Biochemist: The target is a flavin reductase from Micromonosporaceae: MSGSRSHIPSRPLWYCHSCPGVPWPCPPARASLLAEYADDRTALAVYLGSNLYEALADLHRLRPNPGPDAAAVFARFLAWAVPPRAPYWPEGEPSRNQRP

The starting nanobody, numbered sequentially like the target, is: QVQLQESGGGLVQPGGSLTLSCAASGYTFSDYDTGWFRQAPGKENEGVAAINHPDGRTTYADSVKGRFTISRDNAKDTVYLRMNSLKPEDTAIYYCASWDIFRVDSPDEVYWGQGTQVTVSS

Backbone model:
């Protein structure tokens, strides 16, 4: 559709279709999903959980040994969308060993 | 020790060409995906081009399609970005990055280079 761009997953590696080198869900997709599901966080979790299941299956099929890191893929797909019980992180933590 | 080192940046006139290089060391380069990202002043980091290790598939931002080409030489542990028909809006710091799509959960799992400046003349 003219004037619209989708940040949808590109299977089987689940990169964002529109953001080169960025794993889905990319930052724009996360923002759009949070806005779309603002009143139904359970539906968002179900949707992302369904995608998580399919992504783990695709990644495992592509490389079964070693297979995908399930905890990492869970964090990528779902942890950002599930409300934590104490939802604050150390502020402005300097990334001495890592970059933005 | 994982290291990514970019080179080939500089000043170029509009319509000109540059080729960026990213030399990797300290890991099995051929097992990782690699891409180029850029950040212009006052803007967020954006993906420019990526090449996937499993199948060699390349992906480009719409703004660079037809002008930029990513390529990879596994024998030299190096990825390249050939940039043609450069425009002032391509002015940015270009970063090489490498990651394992089977394990990446956040930007903290991405290895980044130091960046190389590309300036399309003013």
């Amino acid at each position: 559709m003219s004037g619209s761009r989708s940040h949808i997953p590109s299977r089987p590696l689940w990169y964002c279709h529109s953001c080169p080198g960025v794993p889905w869900p990319c930052p724009p997709a996360r923002a759009s999903l949070l806005a779309e599901y603002a009143d139904d966080r359970t539906a968002l979790a179900v949707y992302l959980g369904s995608n998580l299941y399919e992504a783990l299956a695709d990644l495992h099929r592509l490389r079964p040994n070693p297979g995908p890191d399930a905890a990492a893929v869970f964090a990528r797909f779902l942890a950002w969308a599930v409300p934590p019980r104490a939802p604050y992180w150390p502020e402005g933590e300097p990334s001495r060993n890592q970059r933005p | 020790q994982v290291q990514l080192q970019e080179s080939g940046g500089g000043l170029v006139q509009p319509g000109g060409s540059l080729t960026l290089s990213c030399a990797a060391s300290g890991y099995t380069f051929s097992d990782y995906d690699t891409g180029w990202f850029r950040q212009a002043p006052g803007k967020e980091n954006e993906g420019v081009a990526a090449i996937n290790h499993p199948d060699g598939r390349t992906t480009y931002a719409d703004s660079v399609k037809g002008r930029f080409t990513i390529s990879r030489d596994n024998a030299k542990d190096t990825v390249y970005l050939r940039m043609n028909s450069l425009k002032p809006e391509d002015t940015a710091i270009y970063y090489c990055a490498s990651w394992d799509i089977f394990r990446v959960d956040s930007p903290d799992e991405v290895y980044w280079g130091q960046g190389t400046q590309v300036t399309v003349s003013s």

Structural biologist: All the structures and binding outcomes we discuss are computed, and none is measured.

Biochemist: Take P54R/T59Y/D105I. In the binder's CDR2, Pro54 has no steady contact and Thr59 grazes the target's Pro20, while Asp105 in CDR3 rests on the target's Ala72. Weaker or stronger?

Structural biologist: Predicted to be much weaker, with no reliable pose. All three side chains grow, so crowding is plausible, but I can't single one out. The starting design remains the parent.

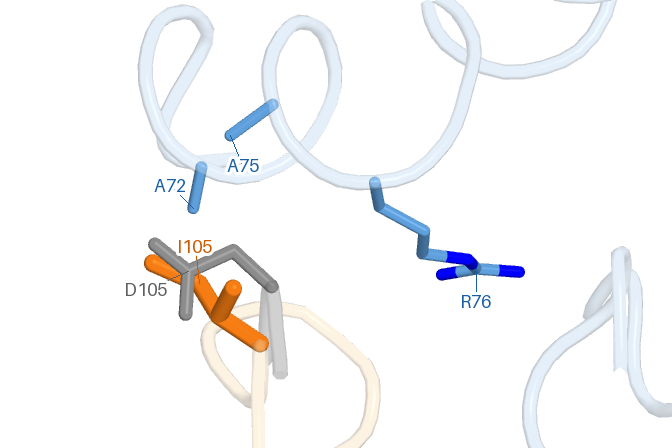
D105I near the target's Ala72, Ala75 and Arg76, with the old side chain gray, the new one orange and target residues blue. Dashes in these pictures mark polar contacts in a single prediction; a bond that most other predictions lack is treated as absent in the text.

Biochemist: In CDR1, Asp33 hydrogen-bonds to the target's Tyr15. In CDR3, Ile101 lies against the target's Tyr15 and Pro23, and Arg103 against its Asp69. Could D33P/I101L/R103A give a tighter hold?

Structural biologist: No, the predicted hold is looser, and the placement becomes uncertain. Proline cannot supply aspartate's side-chain hydrogen bond, and alanine lacks arginine's reach and charge; either loss might matter.

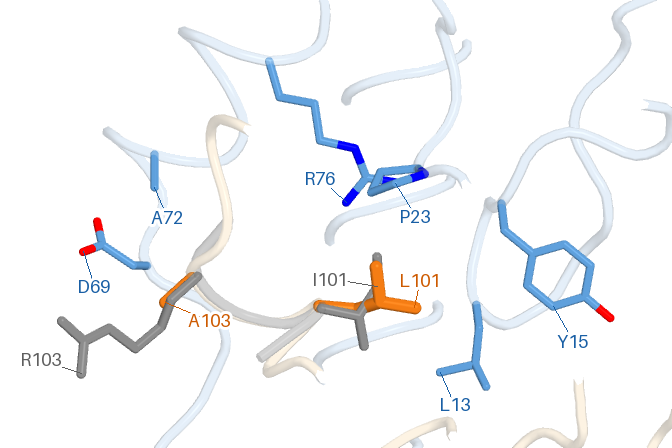
I101L and R103A with the target's Tyr15, Pro23 and Asp69.

Biochemist: Ala50 in CDR2 brushes the target's Pro20 and Gly21, and Asp100 in CDR3 forms a salt bridge with its Arg63. How does A50L/D100W change affinity?

Structural biologist: The model lowers it sharply and finds no convincing pose. Tryptophan gives up the charge pairing, and leucine may be too large beside that target loop.

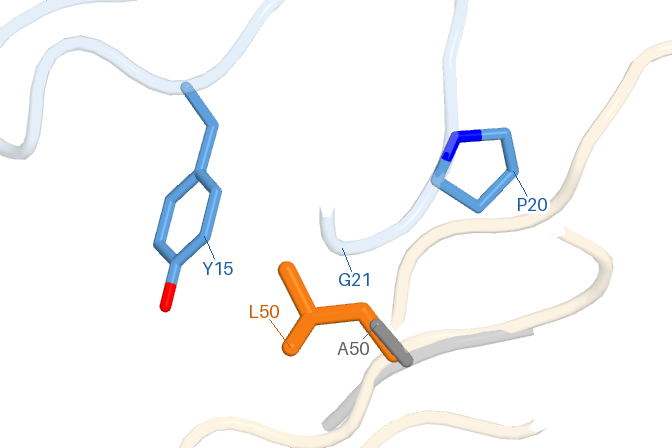
A50L laid onto the parent's pose, near the target's Tyr15, Pro20 and Gly21.

Biochemist: In CDR3, Phe102 nestles against the target's Leu59, Leu62, Arg63 and Pro68, with a backbone-to-backbone hydrogen bond to Asp69. The binder's Pro107 and Asp108 make no lasting contact. Is F102Y/P107V/D108N worth keeping?

Structural biologist: Not especially; predicted binding barely changes, so the parent stays. Tyr102 keeps the Asp69 bond and hydrogen-bonds to the backbone of Leu59 and Arg63, while its packing trades Leu62 for Gly67. Val107 and Asn108 remain out of contact. The new bonds may only repay the cost of taking a hydroxyl out of water.

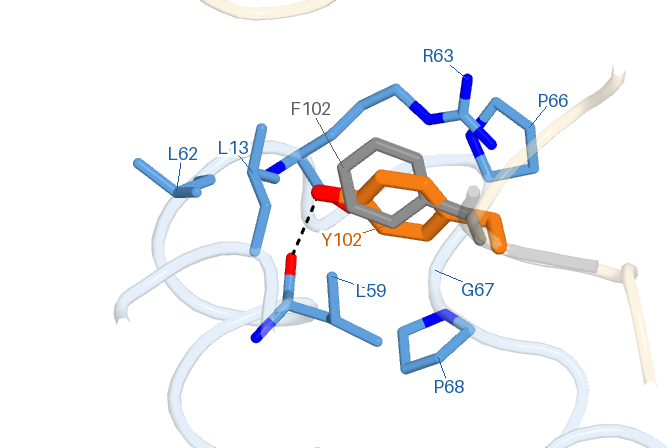
F102Y among the target's Leu59, Leu62, Arg63, Gly67 and Pro68.

Biochemist: D100L/I101Y/F102Y changes the Arg63 salt bridge, the residue against Tyr15 and Pro23, and that same ring. How does it stack up against the parent?

Structural biologist: Far behind in the prediction, with no dependable pose. Since Tyr102 is tolerated in the previous mutant, I suspect the lost charge at 100 or the extra bulk at 101.

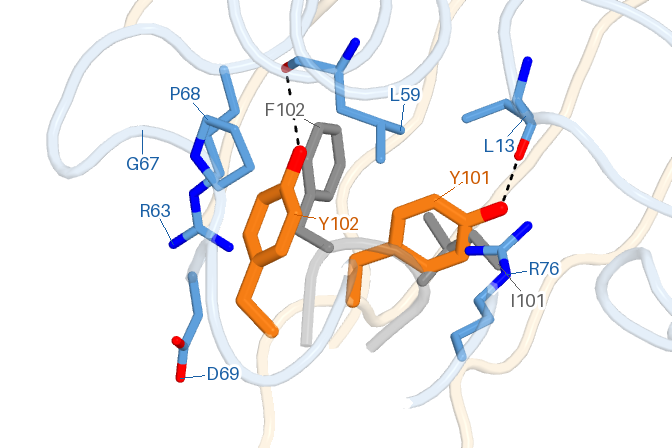
F102Y and I101Y with the target's Leu13, Leu59, Arg63 and Pro68.

Biochemist: Thr34 in CDR1 has no steady contact. In CDR3, Val104 meets the target's Pro23, and Asp105 its Ala72. Weaker or stronger with T34N/V104L/D105A?

Structural biologist: Stronger, as modelled, and this becomes the parent. Leu104 and Ala105 keep the same partners, Asn34 makes no contact, and the binder's Phe102 now also reaches the target's Leu13. Alanine may suit the nonpolar Ala72 better than a carboxylate does, though no mutation is isolated here.

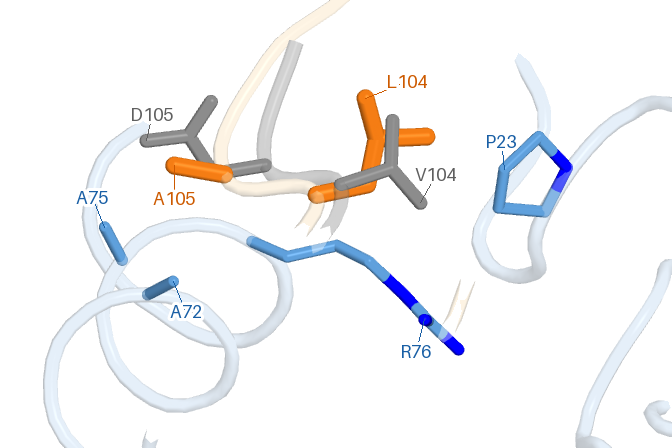
D105A and V104L beside the target's Pro23, Ala72 and Arg76.

Biochemist: Could T59V/R103S/L104N tighten the hold? The binder's Thr59 skims Pro20 and Gly21, Arg103 leans on Asp69, and Leu104 on Pro23.

Structural biologist: No, I expect a far looser hold, and the model cannot settle on a pose. Serine removes a positive charge beside the acidic Asp69, and asparagine offers a polar amide to a proline ring. Both could cost something.

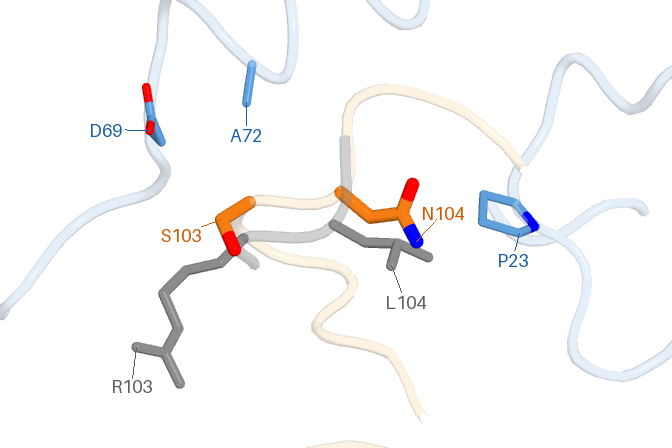
R103S and L104N near the target's Pro23, Asp69 and Ala72.

Biochemist: I101V/A105D trims the side chain against Tyr15 and Pro23 and restores the aspartate facing Ala72. What happens to affinity?

Structural biologist: Predicted affinity drops steeply, and the binder shifts position. Val101 keeps Tyr15 but loses Pro23, while Asp105 still touches Ala72. Isoleucine's extra carbon may be needed to span both target rings, and the returning charge may add a penalty.

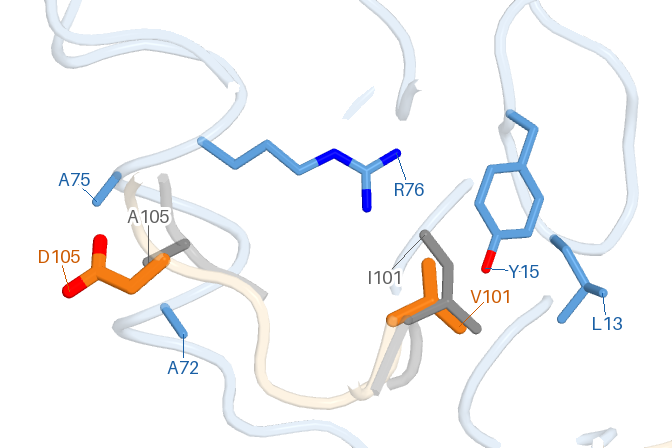
I101V and A105D near the target's Leu13, Tyr15 and Ala72, with the parent laid onto the mutant's pose.

Biochemist: Asp33 and CDR2's Asn52 both hydrogen-bond to the target's Tyr15, and Asn52 also sits against it and Leu13. Would D33L/N52V be worth adopting?

Structural biologist: No, computed binding declines. Leu33 contacts Tyr15 and Gly21, and Val52 contacts Leu13 and Tyr15, but neither side chain can hydrogen-bond. The binder's Trp99 picks up Pro23 yet loses its own bond to Tyr15, and Phe102 loses Leu13. I infer that Tyr15 needs some polar partners.

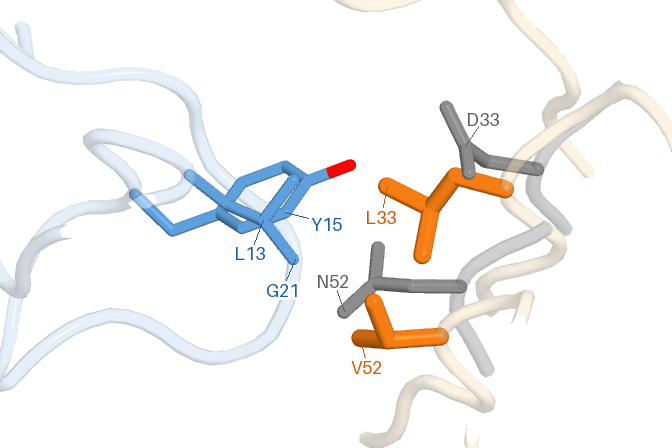
N52V and D33L around the target's Leu13, Tyr15 and Gly21.

Biochemist: D33L/A50T/F102R replaces that Tyr15-bonding aspartate, the alanine near Pro20 and Gly21, and the ring among Leu13, Leu59 and Leu62. Where does it stand against the parent?

Structural biologist: Far behind, by prediction, and without a trustworthy pose. Arginine would bring a positive charge into a largely hydrophobic site beside the target's Arg63, probably compounding the loss of Asp33.

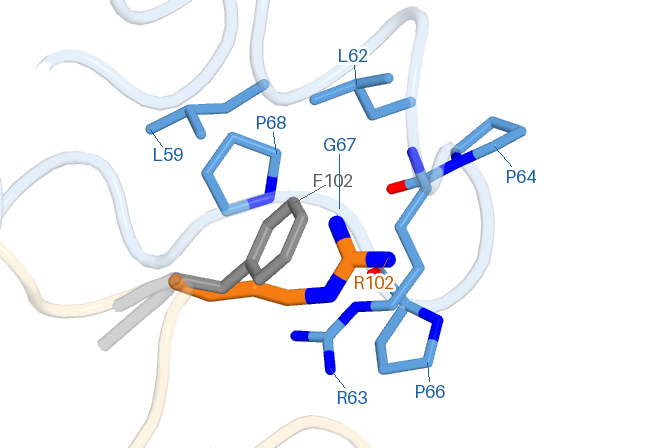
F102R laid onto the parent's pose, among the target's Leu59, Leu62, Arg63 and Pro68.

Biochemist: Now A50I/N52I/D100Y, where Ala50 borders Pro20 and Gly21, Asn52 touches Leu13 and bonds to Tyr15, and Asp100 pairs with Arg63. Weaker or stronger?

Structural biologist: Much weaker in the model, with no clear placement. Again position 50 grows while position 100 loses its charge, so those effects remain entangled, along with the new bulk at 52.

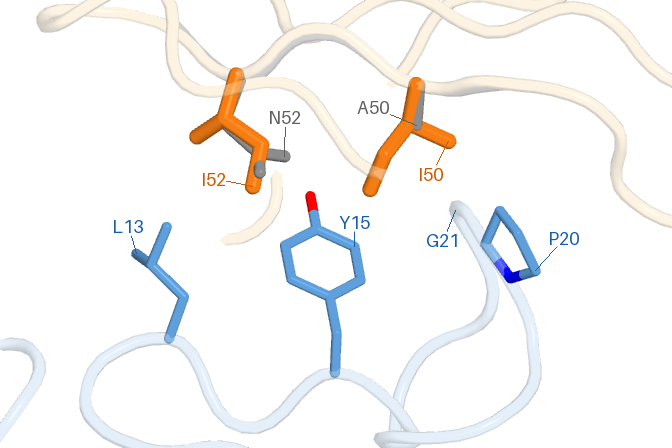
N52I and A50I laid onto the parent's pose, by the target's Leu13, Tyr15, Pro20 and Gly21.

Biochemist: Could N52S/P54I give a tighter hold? It changes the same asparagine beside Leu13 and Tyr15, plus the CDR2 proline that has no steady contact.

Structural biologist: Yes, a much tighter predicted hold, making this the new parent. Ser52 only grazes Leu13, and Ile54 lightly touches Leu13, Leu62 and Arg63. Those contacts don't explain so large a gain; replacing proline might let the loop settle better. Evidently the Asn52 bond to Tyr15 is dispensable here.

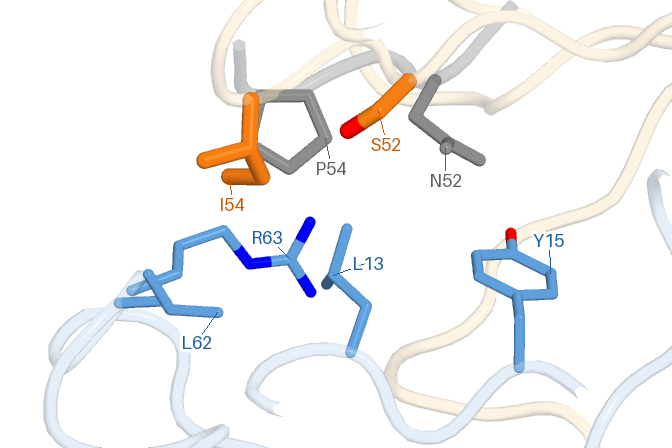
N52S and P54I with the target's Leu13, Tyr15, Leu62 and Arg63.

Biochemist: Asp31 in CDR1 just reaches Arg63. Trp99 in CDR3 bonds to Tyr15 and lies against it and Gly21, while Phe102 occupies the leucine-lined site. How does D31E/W99M/F102N affect affinity?

Structural biologist: It falls heavily in the prediction, and no pose is credible. Removing both aromatic rings probably strips away much of the packing, and methionine cannot replace tryptophan's hydrogen bond.

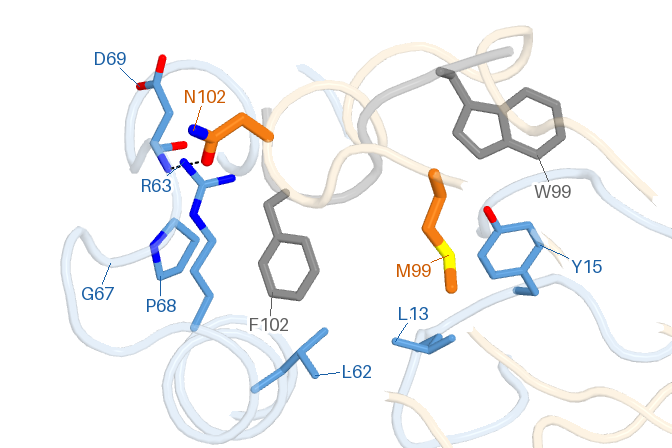
F102N and W99M near the target's Leu13, Tyr15, Leu62 and Pro68.

Biochemist: D100F/I101F/F102Y alters the residues meeting Arg63, the Tyr15 and Pro23 pair, and the leucines, respectively. Worth keeping?

Structural biologist: No, modelled binding declines greatly, leaving the pose unresolved. As with D100L/I101Y/F102Y, the salt bridge goes and a ring enters position 101. Added hydrophobic surface apparently cannot substitute for matching charge and shape.

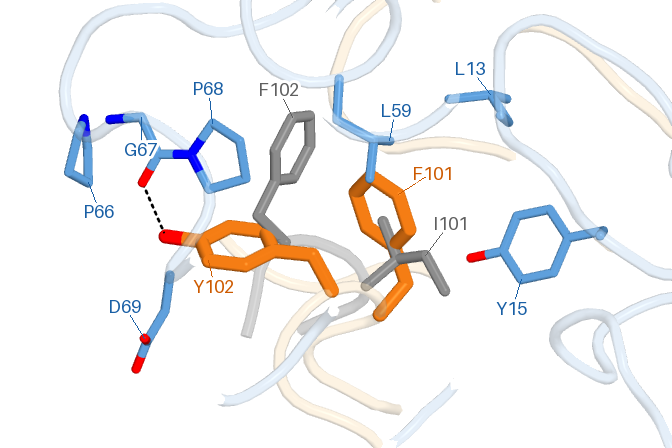
F102Y and I101F with the target's Leu13, Tyr15, Leu59 and Pro68.

Biochemist: D100E/F102V lengthens the acid paired with Arg63 and shrinks the residue against Leu13, Leu59, Leu62, Arg63 and Pro68. How does it compare with the parent?

Structural biologist: It is predicted to fall far behind. Glu100 keeps the salt bridge, and Val102 keeps the Asp69 backbone bond but loses Leu13 and Leu62. The binder's Asp31 gains a backbone hydrogen bond with Arg63, and Ile54 settles against Leu62, without rescuing it. An underfilled site seems likeliest, though the longer acid could contribute.

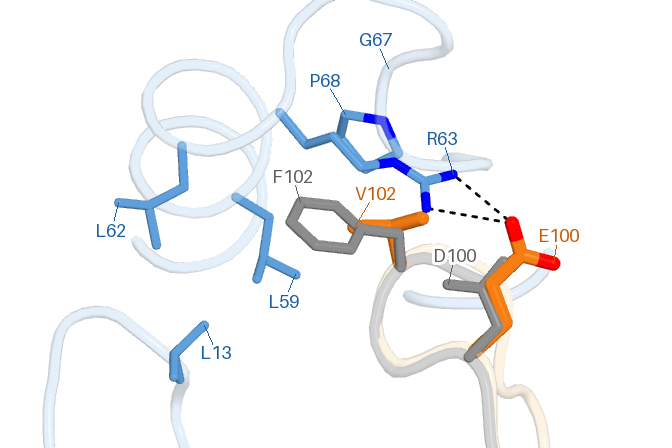
F102V and D100E among the target's Leu13, Leu59, Leu62 and Arg63.

Biochemist: His53 in CDR2 brushes the target's Arg63, while Pro107 and Val110 in CDR3 have no steady contact. Is H53N/P107L/V110A weaker or stronger?

Structural biologist: Stronger by prediction, so it becomes the parent. Leu107 packs against the target's Val22 and Pro23, while Leu104 mostly lets go of Pro23. Asn53 and Ala110 make no lasting contact. Leucine may reach a nonpolar patch that the shorter Val107 misses in the earlier mutant, although all three mutations could contribute.

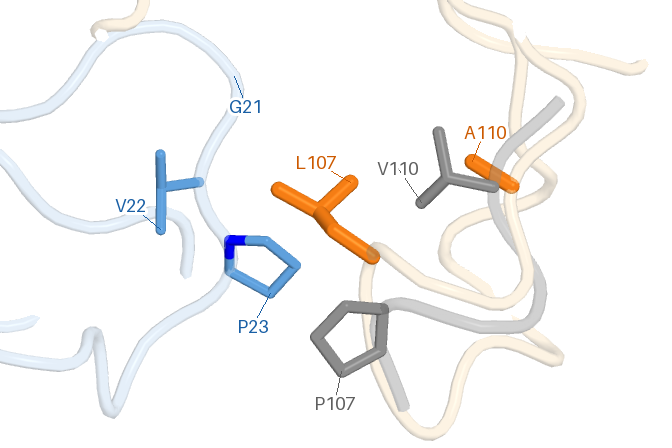
P107L and V110A with the target's Gly21, Val22 and Pro23.

Biochemist: Leu104 now only skims Pro23, Ala72 and Arg76, and Ala105 rests on Ala72. Could L104G/A105G tighten the hold?

Structural biologist: No, the computed hold is far looser. Gly104 makes a backbone hydrogen bond with Arg76, Gly105 merely grazes Pro23, and the binder's Thr59 gains Pro20. But Ile101 and Leu107 lose Pro23, and Arg103 loses Asp69. Adjacent glycines probably make CDR3 too flexible to hold its neighbouring side chains in place.

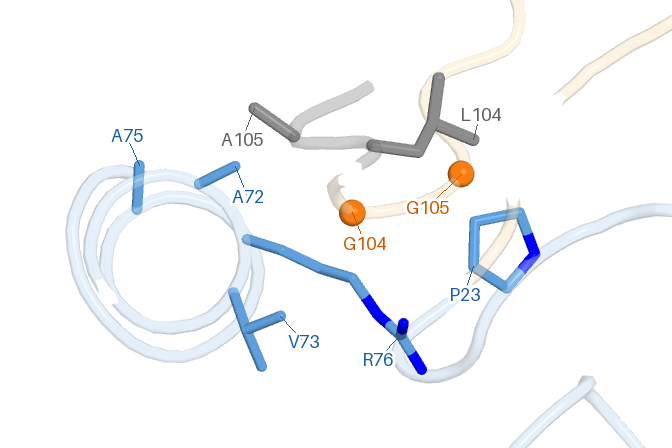
L104G and A105G near the target's Pro23, Ala72 and Arg76.

Biochemist: Which design comes out best overall?

Structural biologist: The one combining T34N/V104L/D105A, N52S/P54I and H53N/P107L/V110A. It has a confidently modelled interface and is predicted to bind far better than the start. Its sequence is: QVQLQESGGGLVQPGGSLTLSCAASGYTFSDYDNGWFRQAPGKENEGVAAISNIDGRTTYADSVKGRFTISRDNAKDTVYLRMNSLKPEDTAIYYCASWDIFRLASLDEAYWGQGTQVTVSS

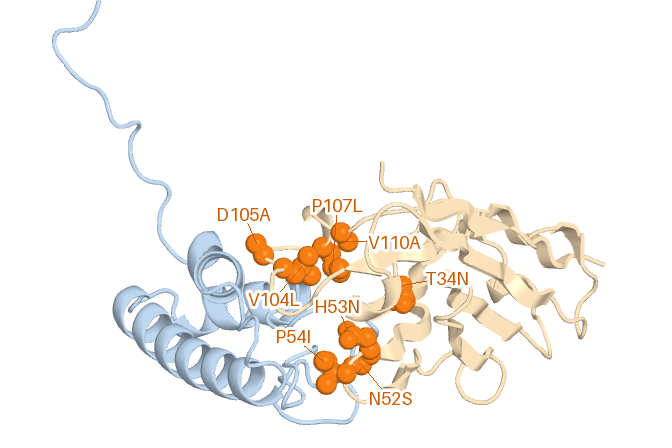
The final complex, with the target pale blue, the binder pale orange and side chains that differ from the start as orange spheres.

Biochemist: So what does this target want from a binder?

Structural biologist: The predictions favor a conserved CDR3 core. That means an aromatic ring at 102 against the target's Leu13, Leu59, Leu62, Arg63 and Pro68, with its backbone bonded to Asp69; aspartate at 100 for Arg63; isoleucine at 101 spanning Tyr15 and Pro23; and arginine at 103 beside Asp69. The binder's Trp99 and Asp33 supply hydrogen bonds to Tyr15, while framework Phe37 and Ala61 rest on Gly21 and Pro20.

Around that core, they favor modest, mostly nonpolar changes: Ala105 against Ala72, Leu107 against Val22 and Pro23, and a small Ser52 with Ile54, which ends up against Leu13. They disfavor mutants that enlarge position 50, remove the acid at 33 or 100, reshape 101, put a small or charged residue at 102, or place glycines at both 104 and 105. Because the mutations come in groups, the evidence is firmer for the combinations than for any single position.